The binding site on this target, a DUF1059 domain-containing protein from an unclassified Acidobacteriota bacterium, posed a problem of mixed chemistry. Helices rich in charged side chains lay beside a loop that offered greasy side chains and polar backbone groups. A binder had to cover nonpolar surface while finding partners for the polar groups it buried.

Target sequence: MAKVLKCGEVFAGCDTVIYGKDEDEVLAKEEQHARDDHNMTMIPMDTIKEMANHIQDGAQPRRRWFGFR

Starting antibody Fv: VH: QVQLQESGPGLVKPSETLSLTCTVSGGEIRYGYWSWIRQPPGKGLEWIGYIFLKESPYYNPSLKSRVTISVDTAKNQFSLNLNSVTAADTAVYYCARASNVEDKSGHTHNAMDVWGQGTPVTVSS VL: DIVMTQSPLSLPVTPGEPASMSCRSSQSLWRGNGPPRLDWYLQKPGQSPQLLIYLVSNRYSGVSDRFSGSGSGTNFTLKISRVEAEDVGVYYCMQISYRPFTFGPGTKVDIK

Predicted complex (target, then binder):
């Protein structure tokens, strides 16, 4: 089961959805996203813990299925 | 209390790889940004780079072609590899953690609040 | 890269008197979402650097209220209201507003 984080649950107005094989991969991807798109050089530790609390189980959309929506 | 301790050889031959390890105790490695900093004898401090978890390093562009920072979560350690060293890489090497500090308004930020004791490395024939 | 400069590079001090030192960045450290991310460290002889001040003016836990930081944009000041012998060492400013993170060259404080 893949893990998913909706960026908007941590950063208001963010539409990005992050997928990973586990919690650590999701956190690392969201950290890179925050560096690139939310003007952060480091994420505060309390925000990292909040990110982890919003990670849920979910399936990443398949490429073919994604193309027909 | 989180504590950091550097380890590795103190003498490295030119053109070889410098390899150092920082052991983290009193805390888990996923809760912080983990930096390497160096200080040549009698000189100032140079930030080498940091890593968040296993997959999010950033390296100082001055060293990027030669440096790798990595994490071993099972051992609660992070490491520095610096390839192709010269005498210019002789320095004391520090590991450091950035973690929560609060401003006067109660908002949290990062600062490098915990440092290792430093390990001297000499590059010499 | 942001170049940090500090002055003076050497600061002889007399115990009991105030001391002041400055740090300047080659470009503004303000990112529009809070104070500039400018920190001060003290490296006492034979020791690792230790955090004194973060975000320009906030004292780190356990740091004496004799230390104060101020500044904005590109110009920053660290003051010691009353110098003590334990304050001897090299004071570094460091910016973490932009990567790569960069230190100033240091101000060496000695008892004269």
């Amino acid at each position: 089961m893949a893990k998913v984080l909706k960026c908007g649950e941590v950063f208001a107005g963010c539409d990005t959805v992050i997928y990973g094989k586990d919690e650590d991969e999701v956190l690392a991807k969201e950290e890179q996203h925050a560096r690139d798109d939310h003007n952060m050089t480091m994420i505060p530790m309390d925000t990292i813990k909040e990110m982890a609390n919003h990670i849920q189980d979910g399936a990443q959309p398949r490429r073919r299925w994604f193309g027909f929506r | 209390q989180v504590q950091l301790q550097e380890s590795g050889p103190g003498l490295v031959k030119p053109s070889e790889t410098l390899s150092l390890t920082c052991t983290v105790s009193g805390g888990e490695i996923r809760y912080g940004y983990w930096s390497w900093i160096r200080q040549p004898p009698g000189k100032g401090l140079e930030w080498i780079g940091y890593i968040f978890l296993k997959e999010s390093p950033y390296y100082n562009p001055s060293l990027k072609s030669r440096v790798t920072i990595s994490v071993d979560t099972a051992k609660n350690q992070f490491s520095l590899n610096l390839n192709s060293v010269t005498a210019a890489d002789t320095a004391v090497y520090y590991c450091a953690r950035a973690s929560n500090v609060e401003d006067k308004s109660g908002h949290t930020h990062n600062a490098m609040d915990v440092w290792g004791q430093g390990t001297p490395v000499t590059v010499s024939s | 890269d942001i170049v940090m400069t500090q002055s003076p590079l050497s600061l002889p001090v007399t115990p009991g008197e105030p001391a002041s030192m400055s740090c300047r960045s080659s470009q503004s450290l303000w990112r529009g979402n809070g104070p500039p991310r400018l920190d001060w460290y003290l490296q006492k002889p034979g020791q690792s650097p230790q955090l004194l001040i973060y975000l320009v003016s906030n004292r780190y836990s356990g740091v004496s209220d004799r230390f104060s930081g101020s500044g904005s944009g590109t110009n920053f000041t660290l003051k010691i209201s009353r110098v003590e012998a334990e304050d001897v060492g090299v004071y570094y400013c460091m910016q973490i507003s932009y990567r790569p993170f960069t230190f100033g060259p240091g101000t060496k404080v000695d008892i004269k």

Every structure and every effect on binding described here came from computation, not from measurement. Antibody residues carry the label VH or VL and are numbered sequentially along each chain; residues without a label belong to the target. Each step was built on, and compared with, the current lead, initially the starting design.

## Step 1: VH 33 and 100

With VH Tyr33Ile and VH Asn100Tyr, the modelled interface deteriorated sharply. VH Tyr33, in CDR-H1, had packed against Glu31, Met42 and Ile43 and hydrogen-bonded to Glu31 and the Ile43 backbone. VH Asn100, in CDR-H3, had bonded to Asp46 and the Met45 backbone. The variant could not be placed reliably on the target, and either substitution might have been responsible.

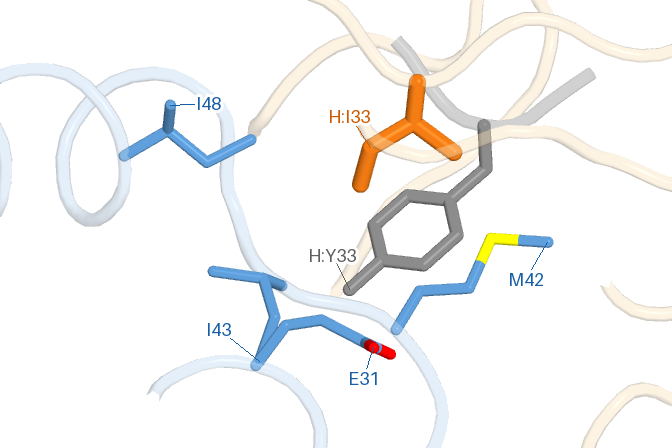
VH Tyr33Ile beside Glu31, Met42, Ile43 and Ile48, with the old side chain gray, the new one orange and target residues blue. The close-ups each come from a single predicted structure, whose polar contacts are dashed; some don't hold up in repeat predictions, and the text doesn't count them.

## Step 2: VL 31

VL Arg31Asn left predicted binding essentially unchanged. The CDR-L1 arginine had lain against Asn39 and hydrogen-bonded to it; asparagine reached the same residue through its own backbone. A long, charged side chain seemed unnecessary here, but the starting design remained the current lead.

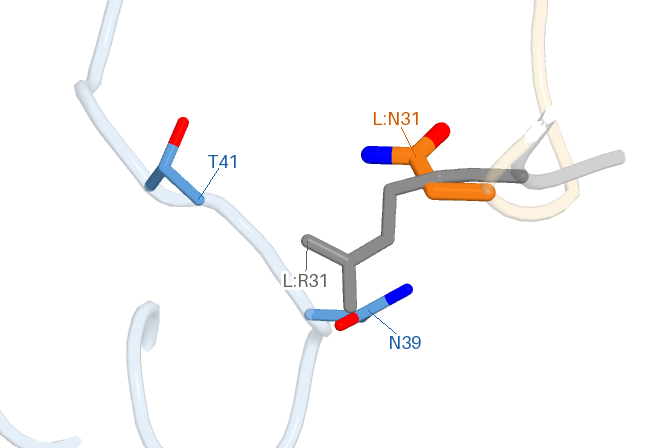
VL Arg31Asn near Asn39 and Thr41.

## Step 3: VH 100 and VL 31

VH Asn100Gln combined with VL Arg31Asn gave a predicted gain and became the current lead. Glutamine, a methylene longer, kept the earlier contacts while also packing against Asp46 and bonding to its backbone. Elsewhere, new hydrogen bonds joined the VH Glu55 backbone to Gln32, the VH Pro57 backbone to Arg35, and VL Asn33 to the His38 backbone. Since VL Arg31Asn alone had been neutral, the extra reach of glutamine was the likelier cause.

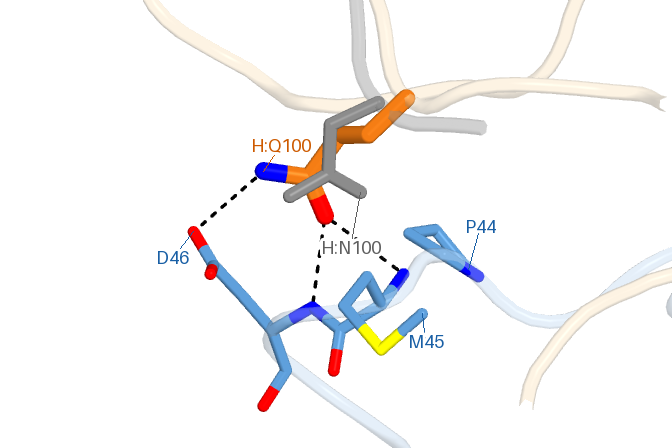
VH Asn100Gln beside Pro44, Met45 and Asp46.

## Step 4: VH 110 and VL 33

A large predicted loss followed VH Asn110Lys and VL Asn33Arg. VH Asn110 had rested against Met42, while VL Asn33 had bonded to the backbone of His38 and Asn39. No dependable binding arrangement emerged. Long cationic side chains may have fitted poorly where compact amides had approached the target loop.

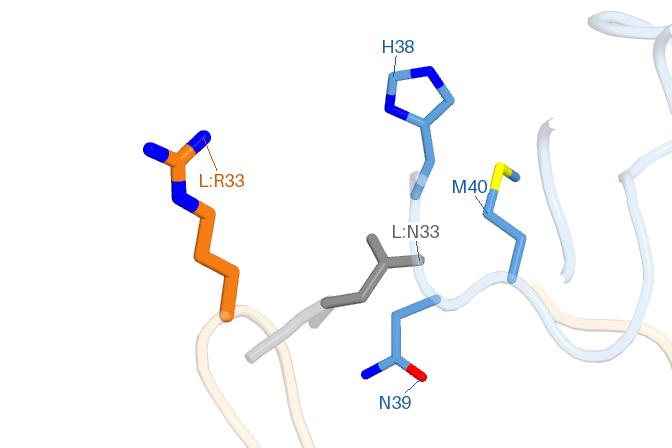
VL Asn33Arg near His38, Asn39 and Met40, with the variant overlaid on the earlier design's pose.

## Step 5: VH 30 and 100

The variant carrying VH Arg30Asn and VH Gln100Trp scored far below the current lead. The first substitution removed the charge that had paired with Glu23 and Asp24. The second put a bulky indole where a flexible amide had bonded to Met45 and Asp46. With the variant's placement uncertain, the effects could not be separated.

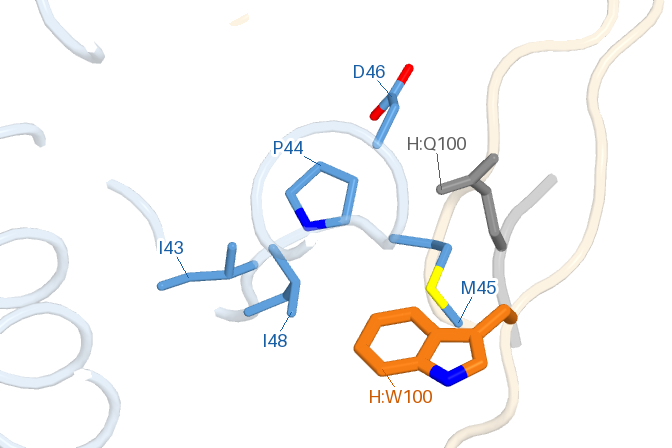
VH Gln100Trp beside the target stretch from Ile43 to Asp46, and Ile48.

## Step 6: VH 110 and VL 96

Predicted binding was greatly reduced by VH Asn110Tyr with VL Ile96Tyr. VH Tyr110 extended its packing from Met42 to Ile43 and Pro44, and VL Tyr96, in CDR-L3, touched Met42 while keeping its backbone bond to Thr41. However, VH Tyr50 lost its hold on Met42 and the Thr41 backbone, and VH Tyr31 left Met45. The added rings may have crowded out better contacts than they made.

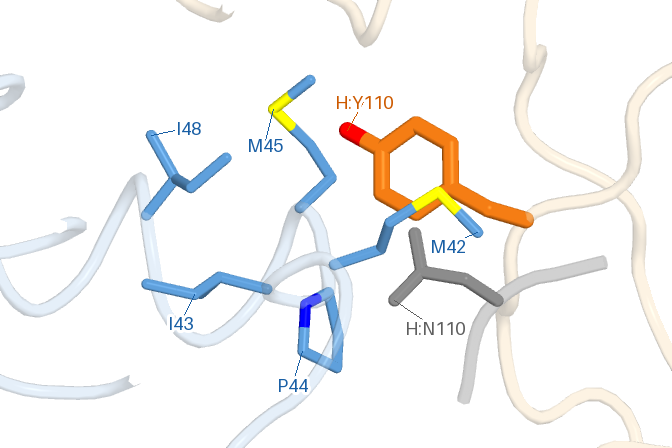
VH Asn110Tyr beside Met42, Ile43, Pro44, Met45 and Ile48.

## Step 7: VH 32 and 56

VH Gly32Val and VH Ser56Tyr scored about level with the current lead, which was retained. Valine made no lasting contact where glycine had grazed Met45. In CDR-H2, tyrosine exchanged the serine's hydrogen bonds to Glu31 and Arg35 for packing against Ala28. Neighboring backbone bonds to Gln32 and Arg35 also disappeared, while VH Thr108 gained contact with Pro44. New packing perhaps offset the polar losses.

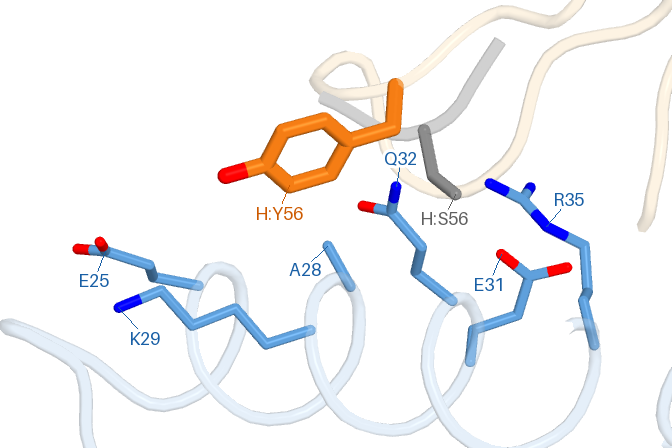
VH Ser56Tyr near Ala28, Glu31, Gln32 and Arg35.

## Step 8: VH 100 and VL 101

VH Gln100Tyr with VL Phe101Ile made the modelled interface deteriorate badly. Tyrosine still hydrogen-bonded to Asp46 but gave up glutamine's bonds to the Met45 and Asp46 backbone. Isoleucine, in CDR-L3, kept the phenylalanine's contact with Thr41 but not with Met42. Hydrogen bonds to Asn39 and Thr41 were lost nearby, suggesting a looser grip along the loop.

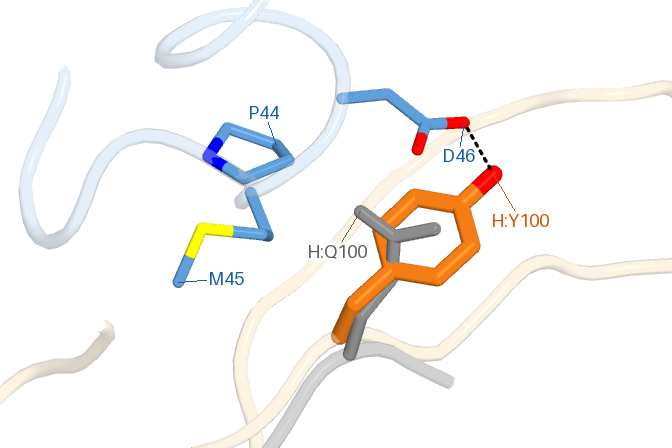
VH Gln100Tyr beside Pro44, Met45 and Asp46.

## Step 9: VH 30

VH Arg30Gly produced neither a predicted gain nor a loss, and was not kept. Its salt bridges to Glu23 and Asp24 vanished, while VH Gln100 picked up contact with Pro44. Exposed ion pairs often contribute little, because water solvates the separated charges well. This pointed toward tryptophan as the problem in step 5, although VH Arg30Asn was never tested alone.

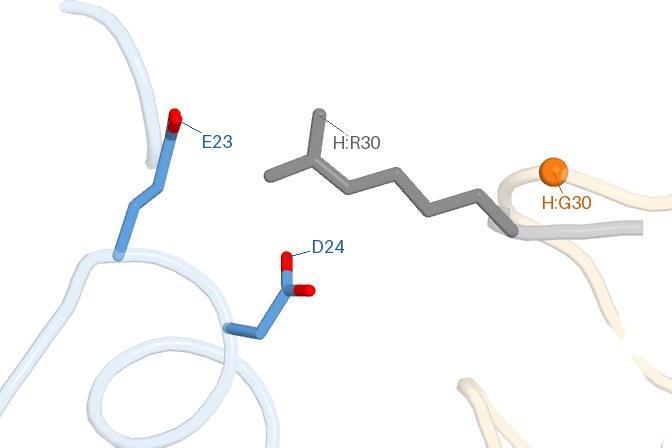
VH Arg30Gly near Glu23 and Asp24.

## Step 10: VH 56 and 109

Predicted binding held steady with VH Ser56Asn and VH His109Ile, so the current lead stayed. Asparagine preserved the hydrogen bond to Glu31, reached Arg35 through its backbone and engaged Ala28, which VH Phe52 no longer touched. VH Ile109, like the histidine, only skimmed Pro44. The contacts appeared to have been redistributed without net benefit.

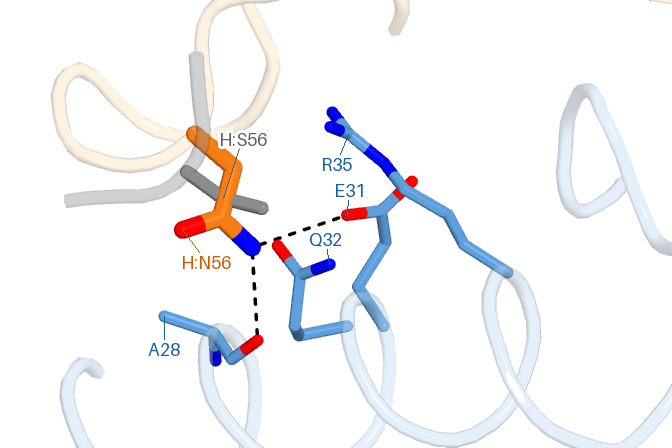
VH Ser56Asn among Ala28, Glu31, Gln32 and Arg35.

## Step 11: VH 33 and 50

Pairing VH Tyr33Lys with VH Tyr50Asn brought a severe predicted loss. Both tyrosines had packed against Met42 while bonding to the loop backbone, VH Tyr33 at Ile43 and VH Tyr50 at Thr41. No credible complex was obtained. Lysine could in principle pair with Glu31, but neither replacement offered a broad, flat face for the methionine.

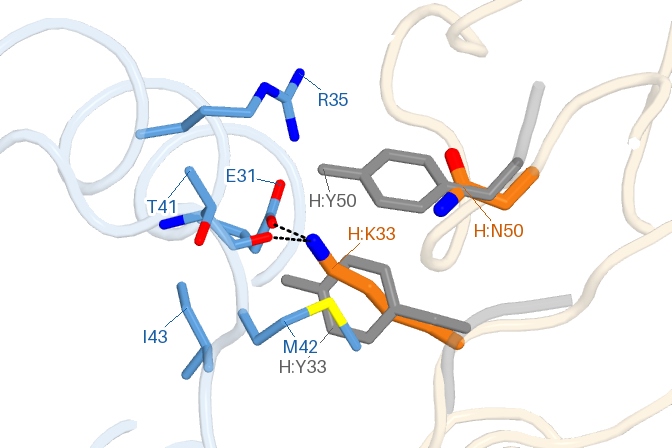
VH Tyr33Lys and VH Tyr50Asn beside Glu31, Arg35, Thr41, Met42 and Ile43.

## Step 12: VH 33

On its own, VH Tyr33Gln scored far below the current lead. Glutamine could form hydrogen bonds, yet the variant found no convincing position on the target. Tyrosine probably mattered because it combined a rigid ring against Met42 and Ile43 with hydrogen bonding to Glu31 and the loop backbone. Its removal could also have accounted for steps 1 and 11.

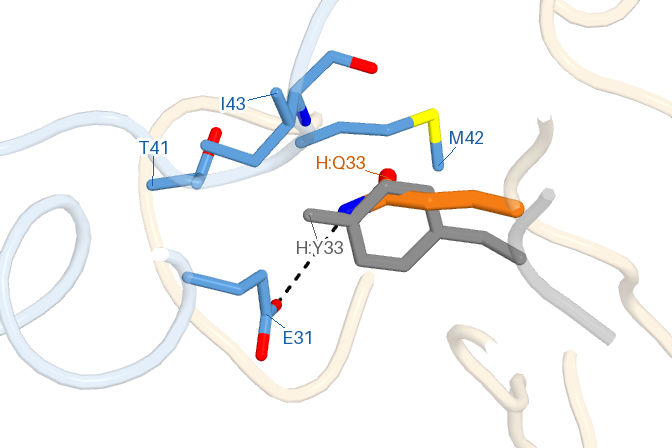
VH Tyr33Gln beside Glu31, Thr41, Met42 and Ile43.

## Step 13: VL 99

The modelled interface improved with VL Arg99Phe, which was carried forward. The CDR-L3 arginine had packed against Arg35 and Thr41, bringing like charges together. Phenylalanine kept that packing and presumably relieved the repulsion; aromatic faces also make good neighbors for guanidinium groups. In addition, VH Tyr58 settled against Arg35, VH Ser56 met Ala28, and VH Tyr50 bonded to Glu31.

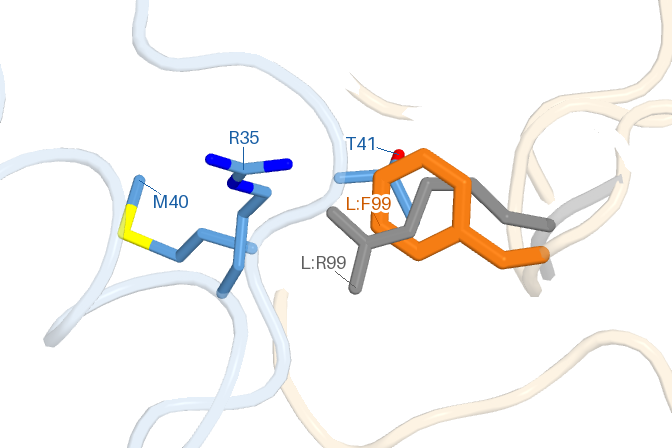
VL Arg99Phe near Arg35, Met40 and Thr41.

## Step 14: VH 110 and VL 96

VH Asn110Phe and VL Ile96Arg reduced predicted binding. Phenylalanine abandoned Met42 for Ile43, Met45 and Ile48, while arginine kept the backbone bond to Thr41 and touched Met42. VH Thr108 gained hydrogen bonds to Asp46, but VH Tyr33 lost its packing on Ile43, and VH Tyr50 and VH Gln100 lost bonds to the target backbone. As in step 6, larger residues seemed to disturb their neighbors.

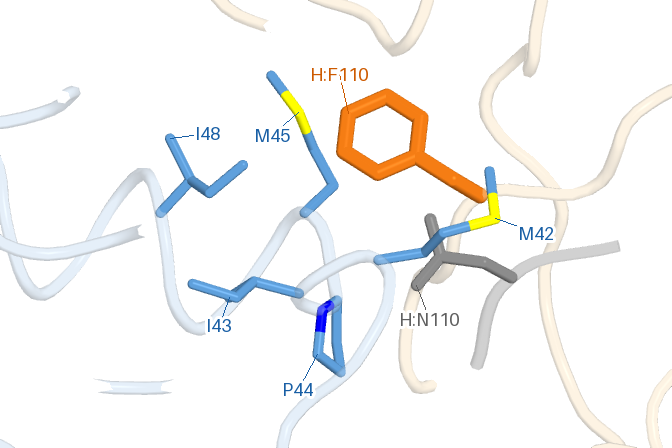
VH Asn110Phe among Met42, Ile43, Pro44, Met45 and Ile48.

## Step 15: VH 108 and 109

VH Thr108Lys with VH His109Ala scored above the current lead and replaced it. Threonine had only brushed Pro44 and Asp46, whereas lysine packed against both and formed a salt bridge with Asp46. Alanine stayed as marginal to Pro44 as histidine had been, and VH Asn110 bonded to the Ile43 backbone. An ion pair supported by packing was a plausible explanation, though neither substitution was isolated.

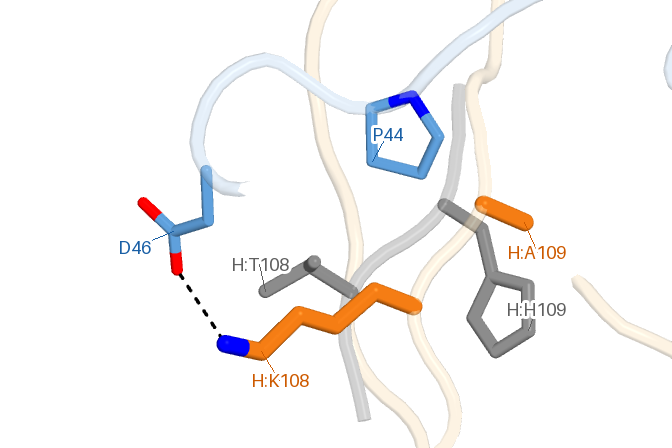
VH Thr108Lys and VH His109Ala beside Pro44 and Asp46.

## Step 16: VH 33 and VL 101

With VH Tyr33Lys and VL Phe101Trp, predicted binding fell steeply. Both original rings had lain against Met42, and the variant yielded no trustworthy arrangement. Given step 12, losing the tyrosine was probably sufficient, so little could be learned about the tryptophan.

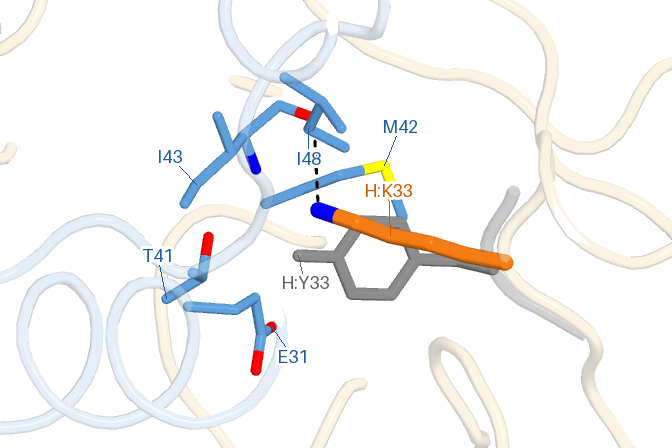
VH Tyr33Lys near Glu31, Thr41, Met42, Ile43 and Ile48.

## Step 17: VH 32 and VL 37

A predicted gain came from VH Gly32Leu with VL Arg37Leu, and both entered the current lead. VH Leu32 packed against Met45, which glycine had scarcely reached and the shorter valine of step 7 had missed. VL Leu37 lightly touched Thr41, where arginine had made no persistent contact. VH Tyr31 regained Lys49, although VH Asn110 lost its bond to Ile43. Better nonpolar coverage may have helped, but the credit could not be divided.

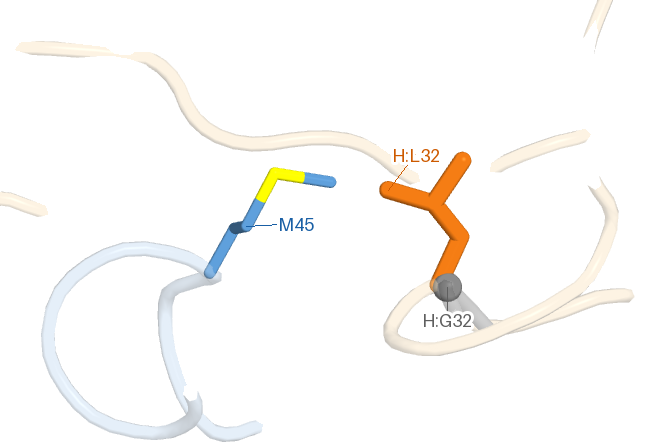
VH Gly32Leu beside Met45.

## Step 18: VH 53 and VL 32

VH Leu53Ser with VL Gly32Asp left predicted binding about the same and was not adopted. Leucine had covered Asp24, Leu27 and Ala28, while serine merely grazed Ala28. Aspartate added a hydrogen bond to Asn39 from a previously idle position, and VH Tyr50 lost its bond to Glu31. The effects may have cancelled, or each may have been small.

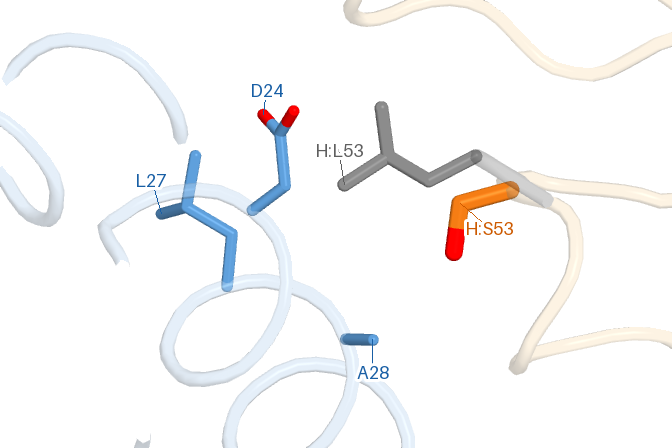
VH Leu53Ser near Asp24, Leu27 and Ala28.

## The final design and its lessons

The best design came from step 17. It scored far above the start and had a confidently modelled interface. It carried Gly32Leu, Asn100Gln, Thr108Lys and His109Ala in VH, and Arg31Asn, Arg37Leu and Arg99Phe in VL.

Final sequence: VH: QVQLQESGPGLVKPSETLSLTCTVSGGEIRYLYWSWIRQPPGKGLEWIGYIFLKESPYYNPSLKSRVTISVDTAKNQFSLNLNSVTAADTAVYYCARASQVEDKSGHKANAMDVWGQGTPVTVSS VL: DIVMTQSPLSLPVTPGEPASMSCRSSQSLWNGNGPPLLDWYLQKPGQSPQLLIYLVSNRYSGVSDRFSGSGSGTNFTLKISRVEAEDVGVYYCMQISYFPFTFGPGTKVDIK

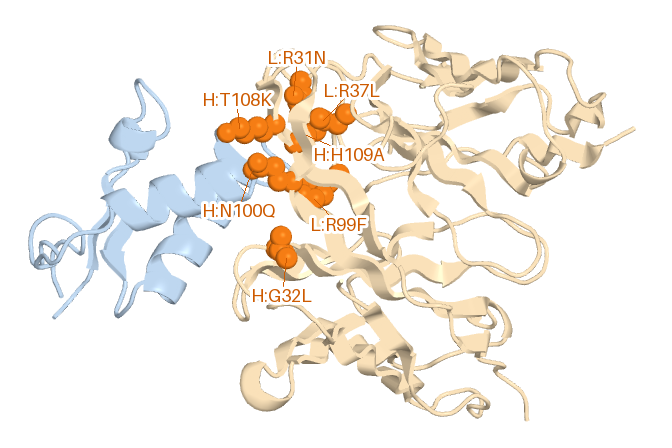
The whole final complex, with the target pale blue, the binder pale orange and side chains that differ from the start as orange spheres.

The predictions favored a binder centered on the loop around Met42 and the nearby Glu31. Tyrosine at VH 33 was the clearest requirement, supplying both ring packing and hydrogen bonds. VH Tyr50 and VL Phe101 also enclosed Met42, though neither was tested alone. Around them, the preferred designs had glutamine at VH 100 for the Met45 and Asp46 backbone, lysine at VH 108 for the Asp46 carboxylate, leucine at VH 32 for Met45, and neutral phenylalanine at VL 99 beside Arg35.

The predictions disfavored replacing VH Tyr33 or setting a positive charge against Arg35. Variants with aromatic rings at VH 100, or larger residues at VH 110, VL 33 or VL 96, also fared poorly, although these always came with a second substitution. VH 30, 56 and 109 and VL 31 appeared tolerant. Overall, the models rewarded added contact and charge matching that preserved the existing hold on the target loop.